A methionine on one of the target's helices sat at the middle of this binding site, with several binder side chains gathered around it. The target was a VRR-NUC domain-containing protein, and the binder was a nanobody. All structures and effects on binding came from computation, not experiment.

Target sequence: MQIENDIEKYLVRQIKRIGALCYKFTSPGTRGVPDRIILYQGNVFFVELKRPGGKPRKDQLKIIEKFKEQLIPVFVIDSKQGVDMLIYAMQSGIARVMPDMSHKKE

Starting nanobody: QLQLVESGGGLVQAGGSLRLSCTASGSTYLMGWFRQGPGKEREFVASIAVRRGITYYADSVKGRFTISRDNAKNTLYLQMNSLKSEDTAVYYCAALAETDIFYLKPHWGKGTRVTVSS

Folding the sequences together gives this model.
């Protein structure tokens, strides 16, 4: 719990540093939605935060799969280093570094 | 299921060079090096976007370290020149697997130790 809060604070700080938006995400009436919505340079994606070694629950995995079917990334992050990898993926152009985003055209 | 195997660490005098290698067992779209020095948190060193070759470096290593890949061997390299005592650390290979594109979970190697003696 306390370590997860540290990862979340780090995520928010790093997203802000690169000029992106990071808001808490909720969906009343739907459980298992990702923790954070991120807006960056015309892209929308989500982050599910876990304590180190933690894994999404079955209901969260179902939601992540539904987002994937809509071609919306949900990144599961359980460390500050996972946040670092996300930041560098975002700065490299998520569409340019991800192999199957071509189905969205361009 | 992605496995990462580092090699190339060792003892080297300040001003010297080492080349680290990391072989991946599967397809990756982002790879990088992190390091953890004595009493410190694991910190970013360098990354490379596999398809486009776009690289990023921590400020502390710019101009001294070069990250590169051999796509045919699925192998990541870190050329470390002009080594300093503060570069002493366990160096970890990190990768994002193509099979996990929408489920970001960094894969880590076991690390290779680099010791820079003065």
């Amino acid at each position: 719990m306390q370590i997860e809060n540290d990862i979340e604070k780090y995520l928010v700080r790093q997203i802000k540093r690169i000029g992106a938006l990071c808001y808490k995400f909720t969906s009343p009436g739907t459980r298992g939605v990702p923790d954070r919505i991120i807006l960056y340079q015309g892209n929308v994606f989500f982050v599910e935060l876990k304590r180190p070694g933690g894994k999404p629950r079955k209901d969260q995995l179902k939601i992540i799969e539904k987002f994937k079917e809509q071609l919306i990334p949900v990144f599961v992050i359980d460390s500050k280093q996972g946040v670092d990898m996300l930041i560098y993926a975002m700065q490299s152009g998520i569409a340019r570094v991800m192999p199957d985003m071509s189905h969205k055209k361009e | 299921q992605l496995q990462l195997v580092e090699s190339g660490g060792g003892l080297v005098q300040a001003g010297g060079s080492l080349r680290l290698s990391c072989t991946a067992s599967g397809s990756t779209y982002l790879m990088g090096w992190f390091r953890q020095g004595p009493g410190k948190e694991r910190e970013f060193v360098a990354s490379i976007a596999v398809r486009r070759g776009i690289t990023y470096y921590a400020d502390s290593v710019k101009g001294r370290f070069t990250i590169s890949r051999d796509n045919a061997k699925n192998t990541l390299y870190l050329q470390m020149n002009s080594l300093k005592s503060e570069d002493t650390a366990v160096y970890y290979c990190a990768a994002l697997a193509e099979t996990d594109i929408f489920y970001l979970k960094p894969h880590w190697g076991k690390g290779t130790r680099v010791t820079v003696s003065s």

Residues were numbered sequentially along each chain, not by an antibody scheme, which made that target methionine M85. Each variant was built on and compared with the reference, meaning the best design so far, beginning with the starting nanobody.

A94L was predicted to lose affinity. The binder's A94 had rested against target M85, and with leucine there the complex could not be modelled reliably. A plausible reading was that the space held a methyl group but not a longer, branched chain, though the uncertain structure could not confirm this. The reference kept alanine.

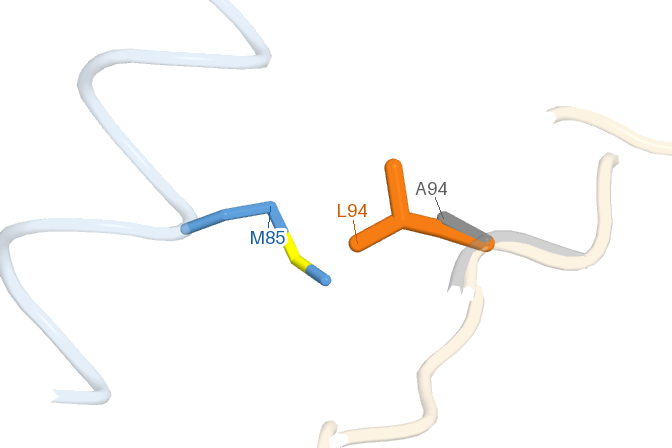
A94L beside target M85, with the variant laid onto the earlier design's pose, the old side chain in gray, the new one in orange and target residues in blue. The close-ups each come from a single predicted structure, whose polar contacts are dashed; some don't hold up in repeat predictions, and the text doesn't count them.

With P106L, modelled binding moved sharply upward. The binder's proline had touched target G82 and M85, and leucine kept both while reaching Q81. Glycine leaves an open patch on a helix, which a longer nonpolar side chain may have covered better. Other contacts shifted too: binder L30 met target Y88, binder L96 moved from M85 to F75, and binder E98 formed a salt bridge with K68. This variant became the reference.

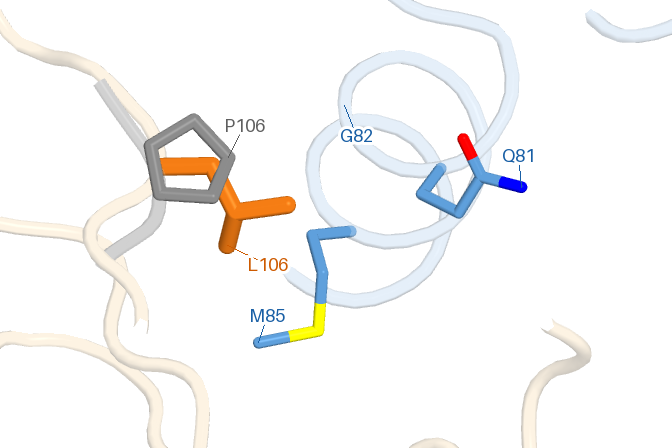
P106L with target residues Q81, G82 and M85.

R52S hindered binding in the prediction. In the reference, binder R52 made a hydrogen bond to the backbone of target S92, while lying near the like-charged target R96. Serine only grazed S92, and binder L104 lost its contact with target P73. Arginine's reach apparently outweighed any repulsion, and it was retained.

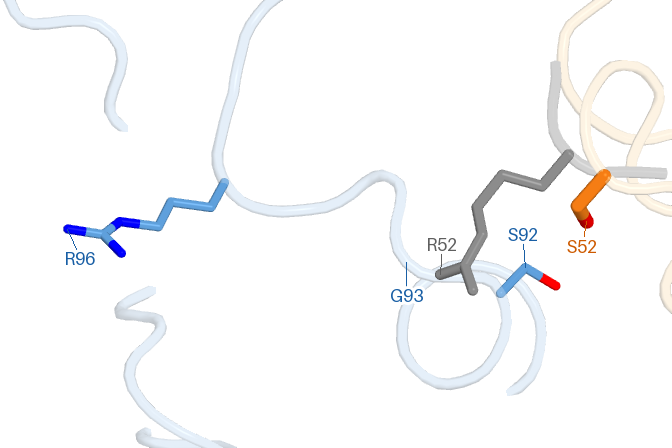
R52S with target residues S92, G93 and R96.

The L104M variant was expected to bind less tightly than the reference. Binder L104 lay against target P73 and F75 and made backbone hydrogen bonds with V74 and V76, in the manner of paired strands. Methionine kept F75 and reached I77 and L86, but gave up P73 and the bond to V74. The new side-chain contacts probably did not repay the loss of backbone pairing, and the edit was dropped.

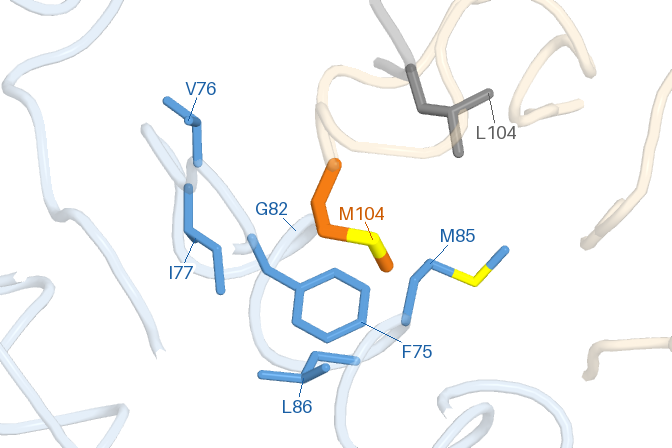
L104M with target F75, V76, I77 and L86 among the residues drawn, and the old binder laid onto the new pose.

For I54Y, the prediction was a large loss in affinity. Binder I54, in the second variable loop, had leaned on target S92. The tyrosine variant yielded no trustworthy placement, so crowding of the helix end by the bulky ring remained only a guess. Isoleucine stayed.

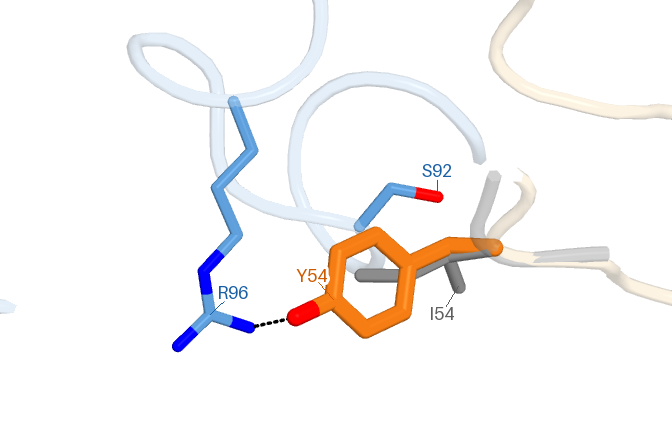
I54Y with target residues S92 and R96.

After L104I, computed binding rose by a wide margin. Like leucine, the binder's isoleucine touched target P73 and F75 and held the backbone bonds to V74 and V76, so the contacts did not explain the gain. Isoleucine branches at its beta carbon and favors extended backbones more than leucine or methionine does, which may have suited the strand pairing. The reference now carried P106L+L104I.

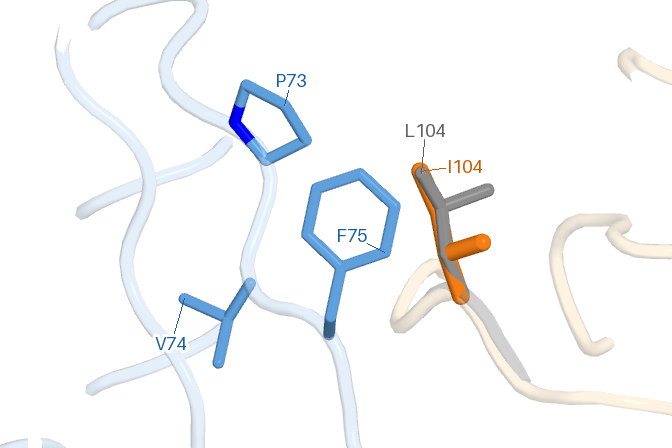
L104I with target residues P73, V74 and F75.

S47H was predicted to hinder binding severely. The binder's small S47 had only brushed target M85 and Y88. Histidine pressed against both, while binder I54 came away from target S92. The ring may have acted as a wedge against the helix, a reminder that added contact at one position can cost contact at another. The reference was unchanged.

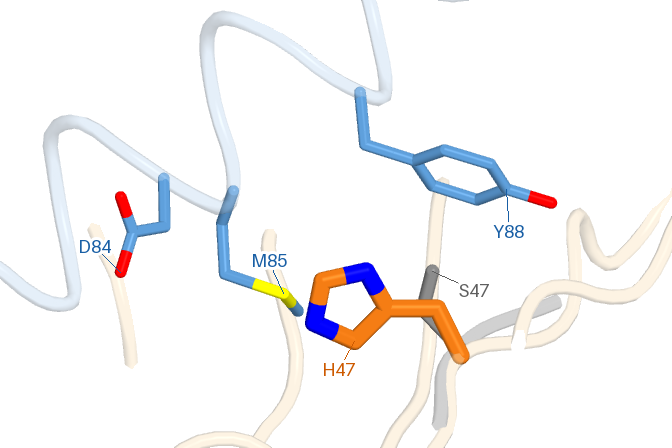
S47H with target residues D84, M85 and Y88.

The Y103L variant was expected to bind far less tightly than the reference. Binder Y103 occupied a nonpolar patch formed by target P56, L61, I64 and V76, and leucine no longer reached L61. Elsewhere, binder L96 slid from target F75 to M85, and binder Y29 met target R96. Hydrophobicity alone seemed insufficient for a patch that a long, flat ring could span, and tyrosine remained.

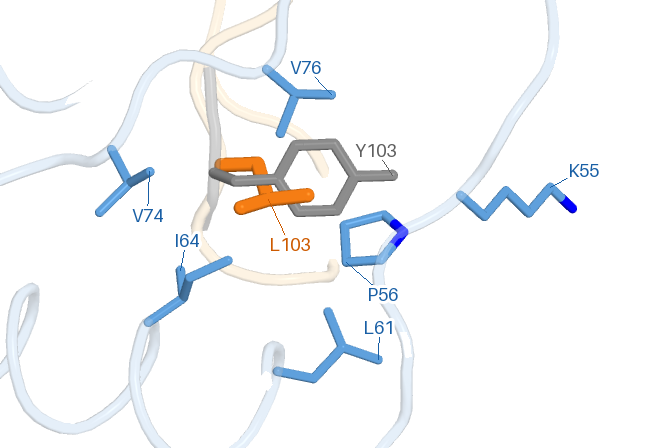
Y103L with target residues K55, P56, L61, I64, V74 and V76.

F102G came out as a predicted gain in affinity. The binder's phenylalanine had lain against target K68, whereas glycine scarcely met I64 and K68. The salt bridge from binder E98 to K68 also disappeared, and binder L96 moved from target F75 to M85. These contacts offered no clear reason for a gain, but glycine's backbone freedom may have let neighboring Y103 and I104 settle more easily. The reference became P106L+L104I+F102G.

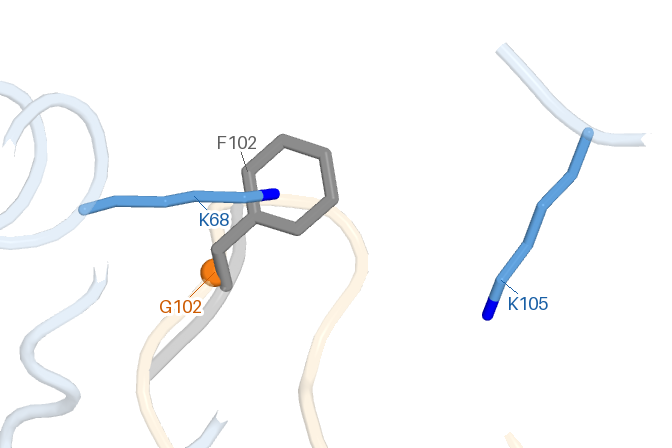
F102G with the target's K68 and K105.

Modelled binding after L30I moved neither up nor down to any real extent. At this binder position, both isomers covered target M85, Y88 and A89, along one face of the helix, and binder Y29 picked up target M98. The same swap that had mattered greatly at position 104 thus made little difference here, perhaps because no strand pairing was involved. The reference kept leucine.

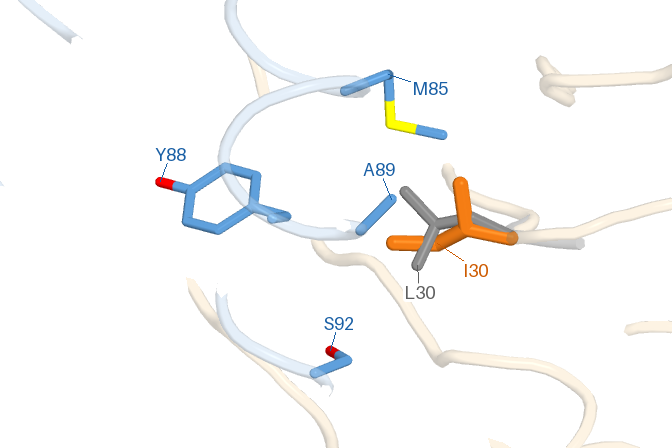
L30I with target residues M85, Y88, A89 and S92.

For this binder, Y103E hindered predicted binding. Glutamate kept the tyrosine's contacts with target I64 and V76 but lost P56 and L61. Placing a charge on a nonpolar patch probably added a cost for shedding water, and a new backbone hydrogen bond between binder D100 and target K68 did not make up the difference. The edit was not kept.

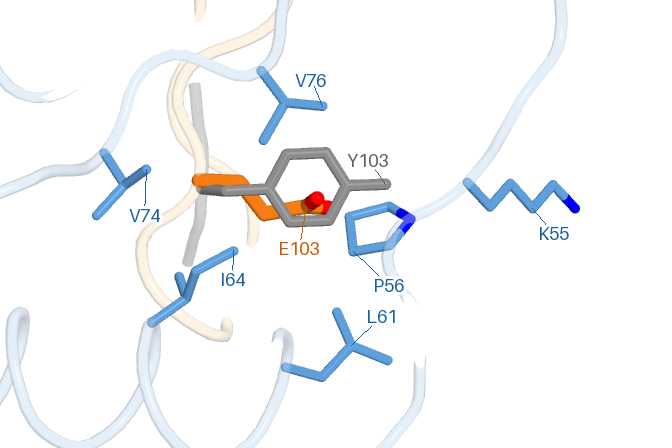
Y103E with target residues K55, P56, L61, I64, V74 and V76.

The R52H variant was expected to bind about as well as the reference. By this stage binder R52 only skimmed target S92 and G93, and histidine did the same. The earlier serine edit had removed a hydrogen bond, whereas this reference had none there to lose, which may explain the different outcomes. Arginine stayed in place.

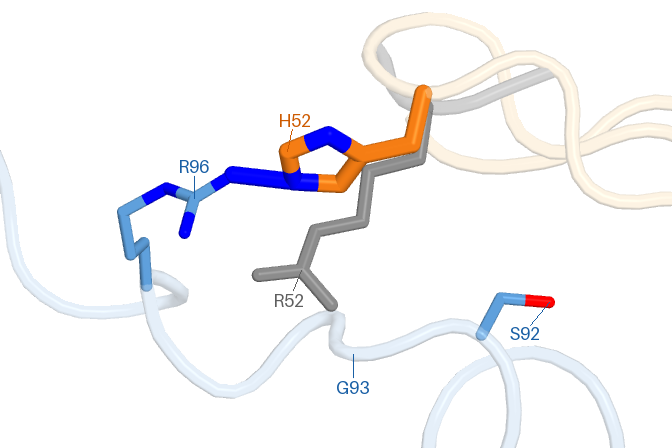
R52H with target residues S92, G93 and R96.

The prediction for L30S was no real difference in affinity. Leucine's packing against target M85, Y88 and A89 dwindled to faint contact with M85 and A89, and binder Y56 lost target Q91. Binder S47 closed in on M85, which may have compensated. Despite its contacts, L30 appeared dispensable, but the edit brought no advantage and was set aside.

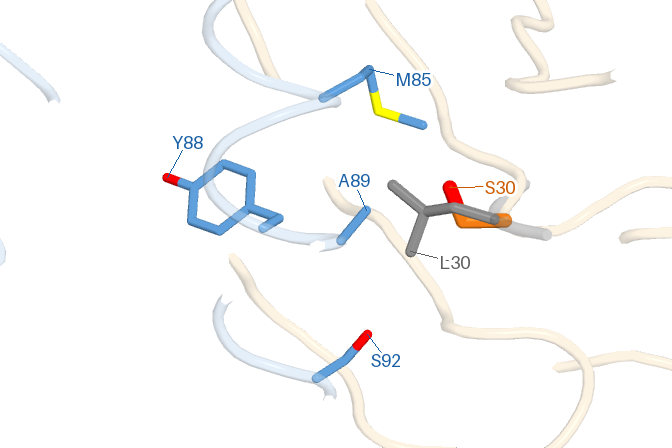
L30S with target residues M85, Y88, A89 and S92.

With Y29F, computed binding stayed about level. Binder Y29 had rested on I94 and V97 in the target loop beyond the helix. Phenylalanine kept only I94, while binder E98 regained its salt bridge with target K68. The hydroxyl seemed to contribute little overall, and the reference stood.

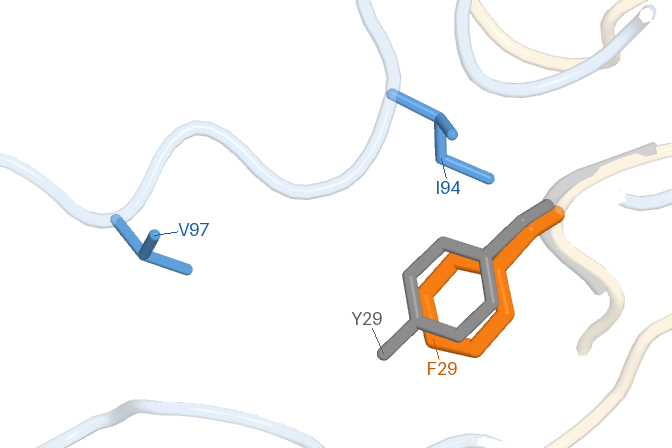
Y29F with target residues I94 and V97.

Y103F was essentially binding-neutral in the model. The binder's phenylalanine covered target P56, L61, I64 and V76 just as tyrosine had. Since leucine and glutamate had both lost L61 and fared worse, the useful feature was probably the aromatic ring rather than its hydroxyl. Tyrosine was retained.

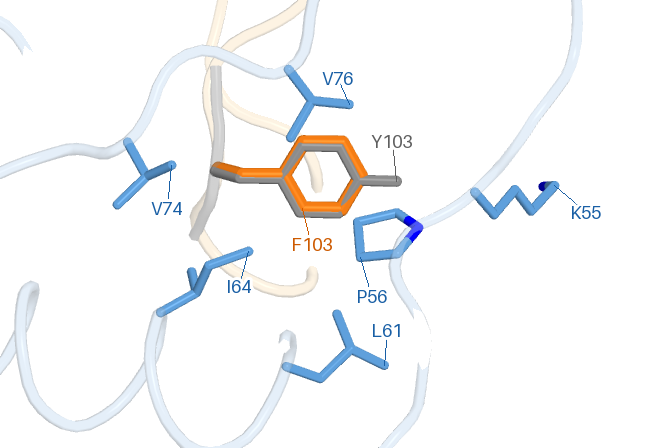
Y103F with target residues K55, P56, L61, I64, V74 and V76.

The L30W variant was expected to bind much less tightly than the reference. Tryptophan kept leucine's contacts with target M85, Y88 and A89 and added S92, so no missing contact accounted for the loss. With isoleucine and serine both tolerated, this binder position appeared to have an upper size limit, beyond which a side chain crowded the helix. The edit was dropped.

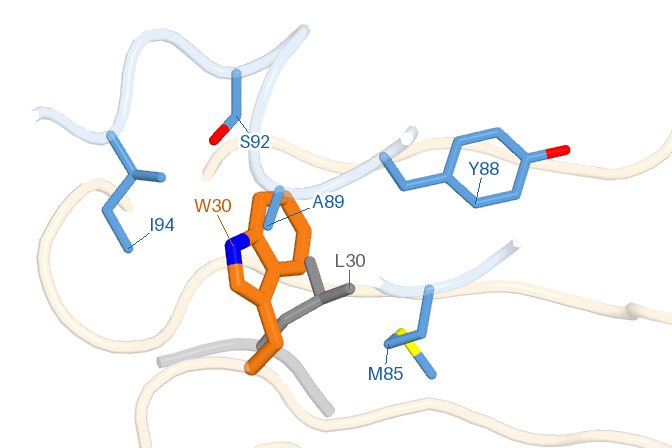
L30W with target residues M85, Y88, A89, S92 and I94.

The best design overall was P106L+L104I+F102G. Its predicted binding was far better than that of the starting nanobody, and its interface was modelled with confidence.

Final nanobody: QLQLVESGGGLVQAGGSLRLSCTASGSTYLMGWFRQGPGKEREFVASIAVRRGITYYADSVKGRFTISRDNAKNTLYLQMNSLKSEDTAVYYCAALAETDIGYIKLHWGKGTRVTVSS

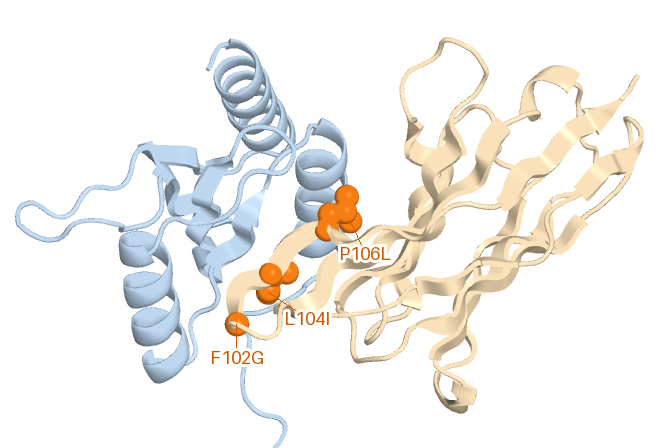
The whole final complex, with the target in pale blue, the binder in pale orange and the side chains that differ from the start as orange spheres.

Against this target, the predictions favored an interface carried largely by the nanobody's third variable loop. Binder position 103 called for an aromatic ring, tyrosine or phenylalanine, spanning target P56, L61, I64 and V76. Position 104 did best with isoleucine, lying on target P73 and F75 with its backbone paired to V74 and V76. Position 106 preferred leucine to proline against target Q81, G82 and M85, and position 102 preferred glycine to phenylalanine. Binder F34, R42, F44, Y56 and W108 also met the M85 helix, but their importance went untested.

The predictions disfavored added bulk facing that helix. Binder A94, S47 and I54 were better left alone than given the larger residues tried, and position 30 accepted leucine, isoleucine or serine but not tryptophan. The other choices to avoid were leucine or glutamate at 103, methionine at 104, and serine at 52 where arginine reached the target backbone.